Student: How does a small helical binder grip a site made mostly of loops, where acidic and polar groups that are comfortable in water surround little hydrophobic surface? The target is a host attachment protein from Sphingomonas, possibly one domain of it, and the minibinder has 63 residues.

Target sequence: MQVPHNAFVLVADGRKALFFRNEGDAEFPNLQVEHAEERVNPADRDQKTDAAGGASATQMGTMDEVDFHQQEEDRFAADTADMLKRRALANEFDSLIIVAPPKTLGELRRHYHKEVSNRLAGELAKDLTGHPVPDIEKALSAA

Starting binder: NKEREEQEKVYLKAKEIRKLIQNPELREIGFKLLEELIESLKSKKQKKFAQNYAKRIKKAAAQ

Modelled complex:
Amino acid sequence: MQVPHNAFVLVADGRKALFFRNEGDAEFPNLQVEHAEERVNPADRDQKTDAAGGASATQMGTMDEVDFHQQEEDRFAADTADMLKRRALANEFDSLIIVAPPKTLGELRRHYHKEVSNRLAGELAKDLTGHPVPDIEKALSAA
Amino acid sequence: NKEREEQEKVYLKAKEIRKLIQNPELREIGFKLLEELIESLKSKKQKKFAQNYAKRIKKAAAQ
Repeated sequence: MQVPHNAFVLVADGRKALFFRNEGDAEFPNLQVEHAEERVNPADRDQKTDAAGGASATQMGTMDEVDFHQQEEDRFAADTADMLKRRALANEFDSLIIVAPPKTLGELRRHYHKEVSNRLAGELAKDLTGHPVPDIEKALSAA
Repeated sequence: NKEREEQEKVYLKAKEIRKLIQNPELREIGFKLLEELIESLKSKKQKKFAQNYAKRIKKAAAQ
């Protein structure tokens, strides 16, 4: 896919969001990070509580832990969409590309403000948050 | 913002120099002009931008 000059590129998953700007162009991409968000999983933090305080943790079964993770990932997607909304309303980008795993992308889509949707130029259903920038650039070019 | 406008001017100059580098007969002149562009920039941010862009252009030309 073509990533225009000054396009805004979100690379996200359920707990991490990297906000890039393409300072290059479609022929020579140059993604530069402008902002990064990362959330520590609160269930992991609760499980790291001292064993002496673990009585309440033993009431959180594996099913409760999965539900909590899902709720936090959904909330993170909503917060990420809100960050996109704020920048769109401030006219900080004219083109937006989103890279996220299918589940995160689906949740983000539920929260797009119209000003974000109007600027959406493409989506890539991949989890690339753990990849170096050159690999992200190659994946976008190949898509 | 004024800093973004200055970066845009640097980008446009670097893009024109890139066209020279894409032609093998003009490539060495293009590399020299690119280095001169970088040296002419007083802003640390604009110099870093031009250096990063030049690095990518040089890597692509080596293929």

Tutor: It has to replace that water with well-placed partners. All the structures here, and every gain, loss or lack of change, are computed estimates rather than measurements.

Student: What happens with R4K, E8K, K15M and R18K in the binder's first helix?

Tutor: The starting design, our reference until something beats it, has no reliable placement on the target, so the old residues have no assignable contacts. This mutant is inferior by the score. It cannot be placed either, which leaves the loss unexplained.

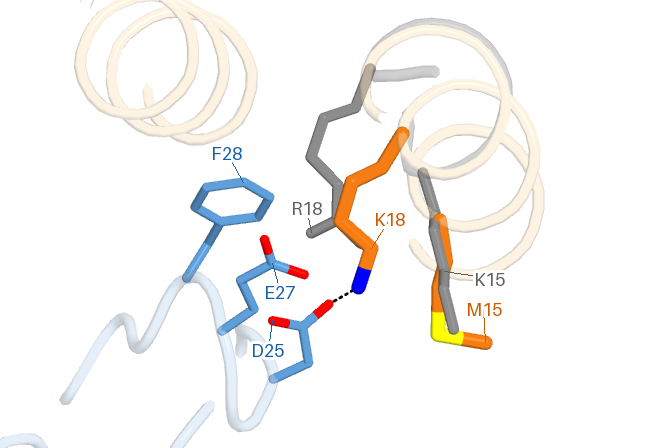
R18K and K15M near target D25, E27 and F28, with old side chains in gray, new ones in orange and target residues in blue. Only one of the repeated predictions is pictured each time, with dashes for its possible hydrogen bonds; the description keeps to bonds found in a majority of the models.

Student: And Q7K, E8S and R18L in helix 1, with Y53L in helix 3?

Tutor: Again there are no dependable contacts to start from. The set is predicted to weaken binding, and the docking stays too uncertain to say why.

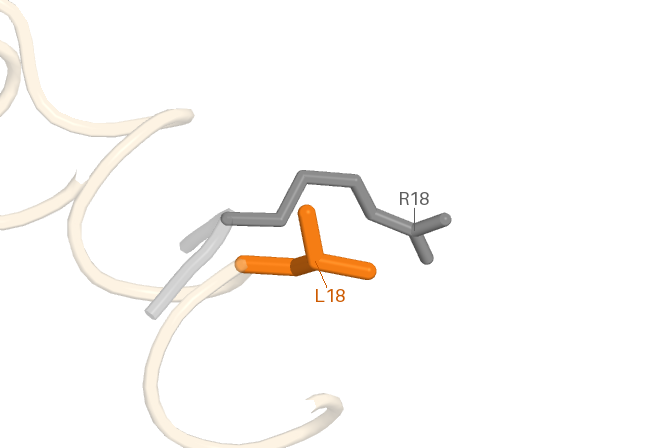
R18L, with the old binder laid onto the new pose.

Student: What about reversing a charge with R18E and trimming helix 3 with I57V?

Tutor: Neither old residue has a known partner. The result is a predicted loss, still without a trustworthy pose, so the starting design remains the reference.

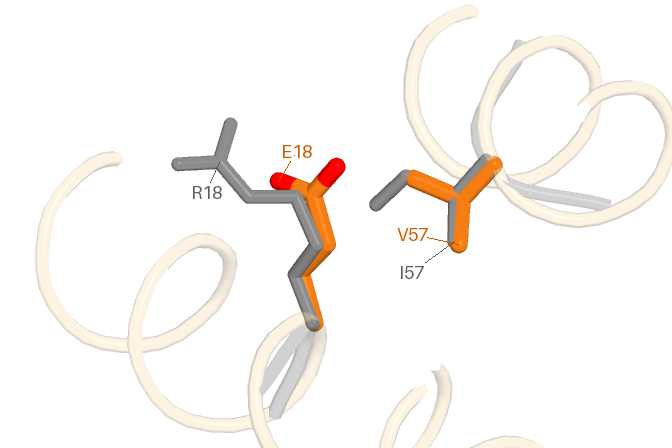
R18E and I57V, with the old binder superimposed on the new pose.

Student: Suppose two isoleucines change, I29E in helix 2 and I57A in helix 3?

Tutor: Their original contacts are likewise unknown. The modelled interaction gets much stronger, and this mutant becomes the reference. The binder now has a defined pose, with A57 against target F28, while E29 makes no lasting contact. A small alanine may let the aromatic ring approach the helix, but E29 could act through the binder's fold, so neither earns the credit alone.

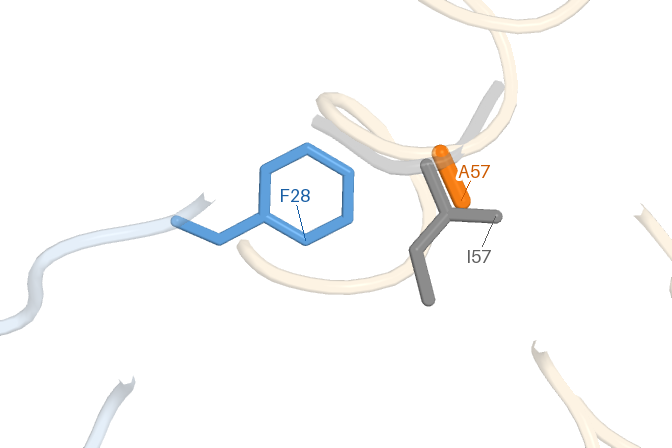
I57A beside target F28, with the old binder laid onto the new pose.

Student: Keeping those, what do E8D, Q22K, A54G and R56K do?

Tutor: Binder E8 rests on target H5 and hydrogen-bonds to it. Binder R56 lies against target F28 and P29, bonds to the P29 backbone and forms a salt bridge with E137. Binder Q22 and A54 have no steady partners. The combination is predicted to boost binding, and all four substitutions enter the reference.

The shorter D8 hydrogen-bonds to both target H5 and N6. K56 keeps F28 and the backbone bond, while K22 and G54 remain unengaged. Binder Y53 gains packing and a hydrogen bond with target D25, although binder F49 and A57 ease off target N30 and F28, respectively. Better polar pairing may outweigh the lost contacts.

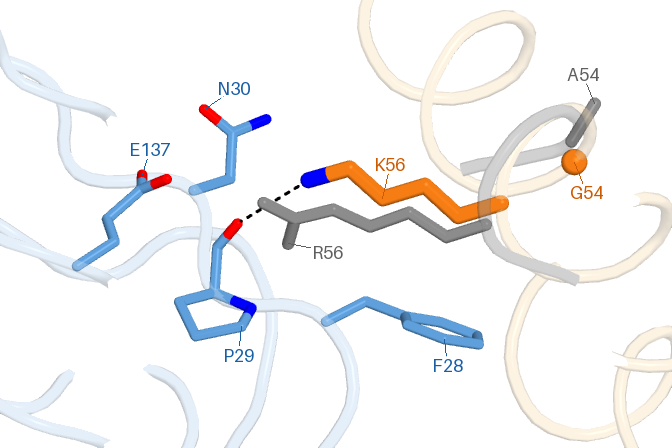
R56K and A54G with target F28, P29, N30 and E137.

Student: How do Y11P, Y53F, K56M and A60L fare?

Tutor: Both binder tyrosines contact target D25 and hydrogen-bond to it, with Y11 also leaning on target H5 and Y53 on F28. K56 holds F28 and the P29 backbone, and A60 grazes F28. There is a large predicted loss, and the pose becomes unreliable. Proline may distort helix 1, and phenylalanine and methionine lack the old hydrogen-bond donors, so several causes are plausible.

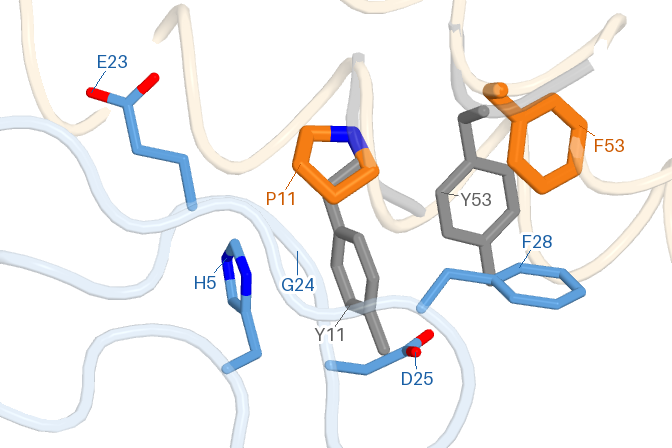
Y11P and Y53F laid onto the earlier pose, near target H5, D25 and F28.

Student: What comes of adding arginines through L33R and K47R?

Tutor: Neither L33 in helix 2 nor K47 in helix 3 consistently touches the target. Predicted binding is essentially unchanged, so the reference stays. Binder A57 settles back against target F28, but neither arginine finds a partner. Extra positive charge away from the interface seems to offer little.

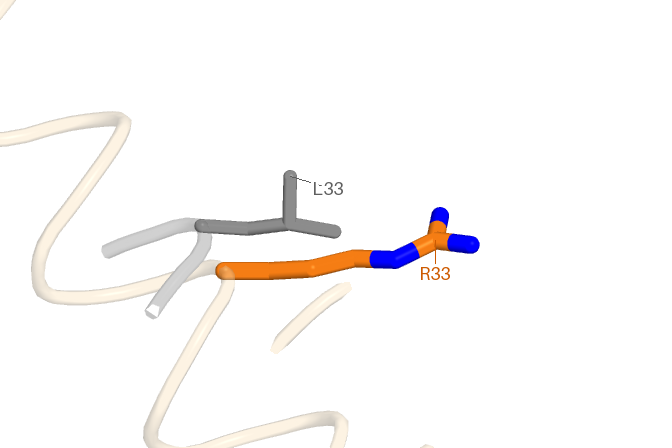
L33R, with no target residue close enough to show.

Student: And R4E together with A57V?

Tutor: Binder R4 lies against target R21 despite their like charges, and A57 only brushes target F28. This mutant is far inferior by the score. E4 finds no steady partner, while V57 presses on F28, and binder R18, K22 and K56 gain salt bridges to target D25, E27 and E137, respectively. Lost packing at position 4 or crowding at 57 might be responsible. Either way, new salt bridges do not guarantee a better design.

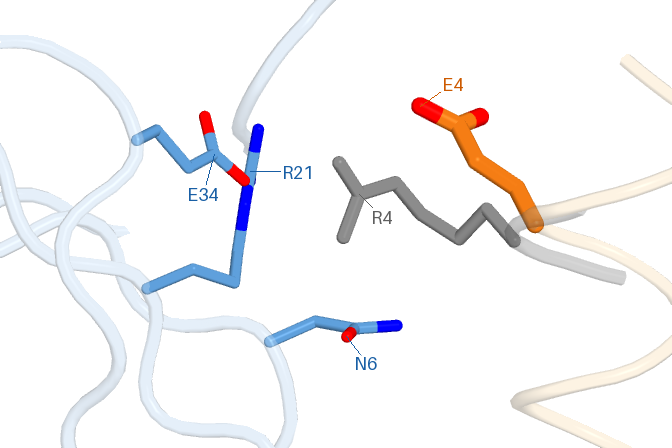
R4E with target N6, R21 and E34.

Student: What about Q7K with F49M?

Tutor: Binder Q7 skims target E23, and F49 lightly touches target E23, G24 and N30. The modelled interaction gets much weaker, with no dependable pose. Such faint contacts do not explain this, though the ring might help support the binder's shape.

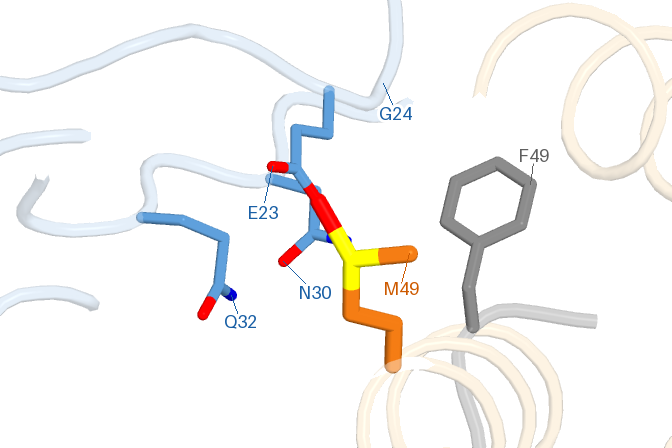
F49M near target E23, G24, N30 and Q32.

Student: If two aromatics shrink, as in Y11N and F49V?

Tutor: Y11 covers target H5 and D25 and bonds to the latter, while F49 makes only glancing contact. The pair is predicted to diminish binding sharply, and the binder no longer docks convincingly. Asparagine can donate a hydrogen bond but probably lacks the reach and surface of tyrosine. Losing F49 may contribute too.

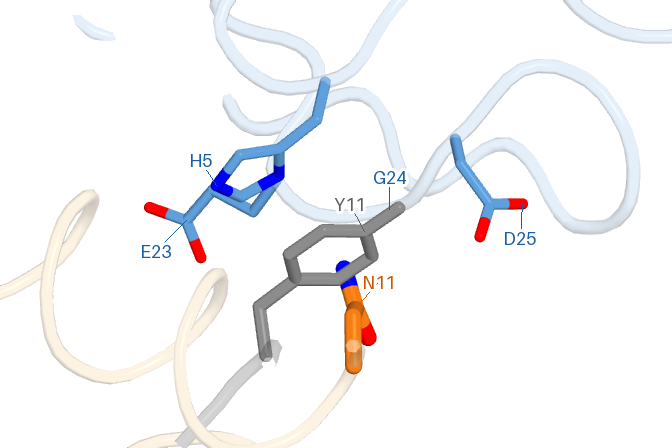
Y11N laid onto the earlier pose, with target H5, E23, G24 and D25.

Student: How about Y11F, R18A, Y53Q and A60L?

Tutor: The tyrosines both bond to target D25. Binder R18 forms a salt bridge with target E27 and rests on F28, which A60 just reaches. The predicted loss is large. F11 still lies against target H5 and D25, and both it and binder F49 now pack against G24. Q53 bonds to the F28 backbone, A18 merely grazes F28, and L60 skims E27 and F28. The hydrogen bonds to D25 and the bridge to E27 are gone, suggesting that packing cannot replace polar partners for these carboxylates.

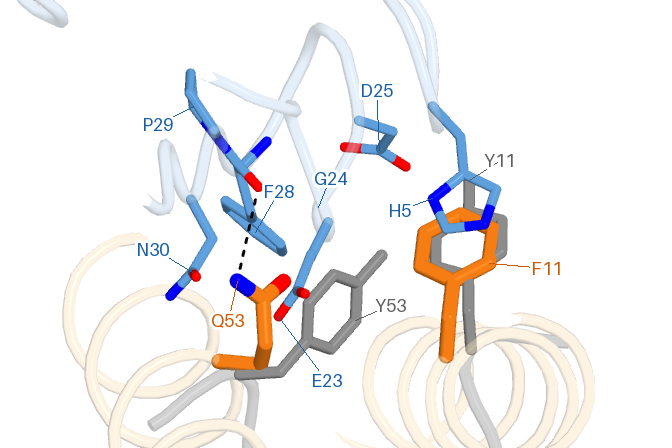
Y11F and Y53Q with target residues including H5, G24, D25 and F28.

Student: What if two positive charges go, through R4M and K56E?

Tutor: R4 sits against target R21, and K56 touches F28 while bonding to the P29 backbone. The mutant is predicted to weaken binding greatly. M4 shifts to target N6, and E56 keeps F28 but loses the backbone bond. Binder R18 and K22 gain bridges to target D25 and E27, without rescuing it. A carboxylate cannot donate to a backbone carbonyl and may be repelled by this acidic site, although R4M could share the blame.

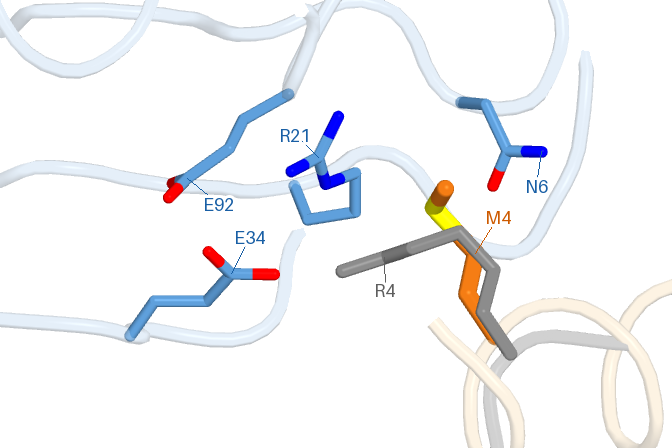
R4M with target N6, R21, E34 and E92.

Student: And D8E with K45R, which preserve both charges?

Tutor: Binder D8 bonds to target H5 and N6, and K45 pairs with target E23. By the score, this mutant is far inferior. The new residues keep those same partners, while binder F49 gains packing on target N30 and K56 a bridge to E137. The contacts do not account for the drop.

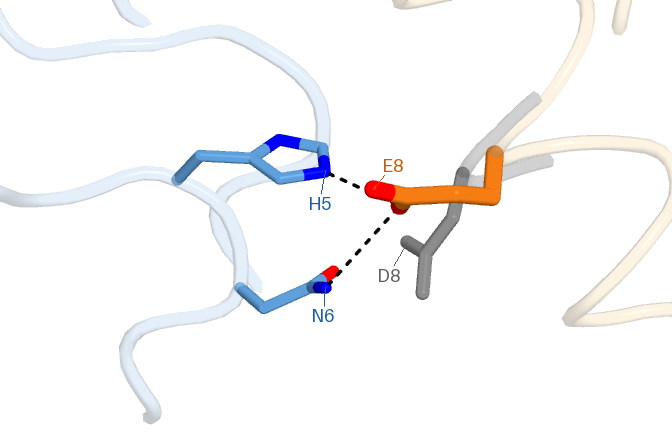
D8E beside target H5 and N6.

Student: What does R4E do when paired with R18H?

Tutor: R4 contacts target R21, and R18 engages E27 and F28. The modelled interaction becomes far weaker, and its geometry is uncertain. Histidine is shorter and mostly neutral, so it probably cannot sustain the bridge to E27. Position 4 again changes in company, leaving its share unknown.

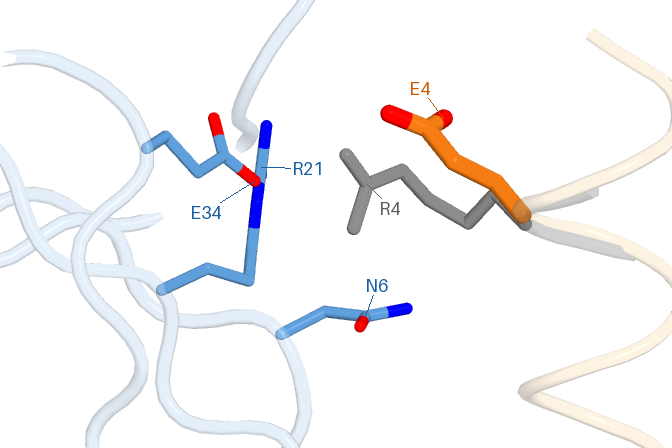
R4E near target N6, R21 and E34.

Student: Suppose arginine and phenylalanine trade places, with R18F and F49R?

Tutor: R18 supplies both charge for target E27 and packing for F28, whereas F49 only brushes E23, G24 and N30. A large predicted loss follows, with no credible placement. Phenylalanine cannot form the salt bridge, and an arginine at 49 apparently does not compensate.

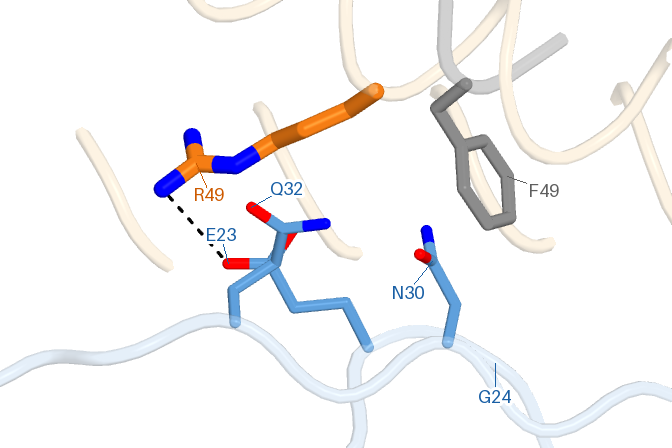
F49R with target E23, G24, N30 and Q32.

Student: And K45E with F49L?

Tutor: K45 forms the salt bridge to target E23, with F49 making its light contacts one helical turn away. These substitutions are predicted to diminish binding severely, and no reliable pose emerges. Glutamate would probably repel E23, and leucine may be a poor stand-in for the ring.

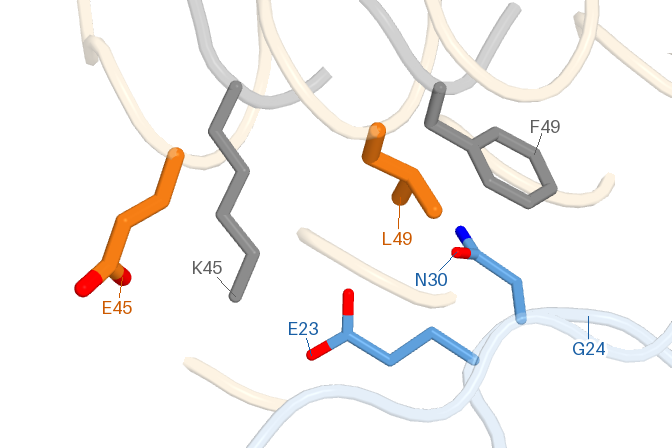
F49L and K45E near target E23, G24 and N30.

Student: Which design is best overall?

Tutor: The reference carrying I29E and I57A, followed by E8D, Q22K, A54G and R56K. It is far superior to the start by the score, and its interface is predicted with confidence.

Final binder: NKEREEQDKVYLKAKEIRKLIKNPELREEGFKLLEELIESLKSKKQKKFAQNYGKKAKKAAAQ

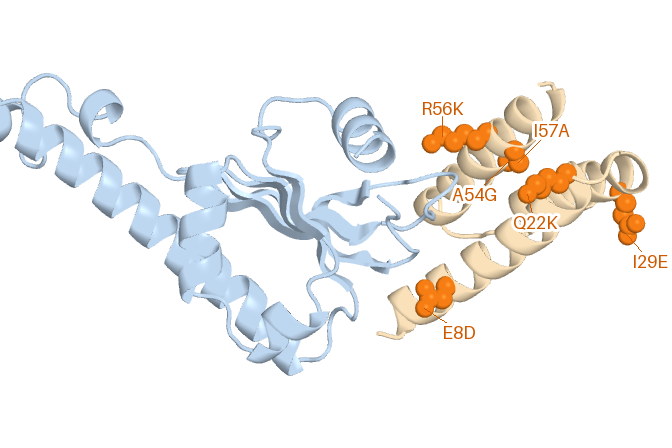
The final complex, with the target in pale blue, the binder in pale orange and side chains that differ from the start as orange spheres.

Student: So what does this target want from a binder?

Tutor: The predictions favor helices 1 and 3 meeting the target's acidic loop with hydrogen-bond donors and positive charges. Binder tyrosines 11 and 53 offer rings and hydroxyls to target D25, while binder R18 and K45 pair with target E27 and E23. Binder R18, Y53 and K56 surround target F28, with K56 also bonding to the P29 backbone and a small alanine next door at 57. Near the start of helix 1, a short acid at 8 bonds to target H5 and N6, and binder R4 rests on target R21.

The predictions disfavor acids at binder positions 4, 45 and 56, removal of the tyrosine hydroxyls or R18, and replacement of F49, light as its contacts are. Even D8E with K45R fares badly. Because every mutant combines substitutions, these preferences for individual positions remain inferences.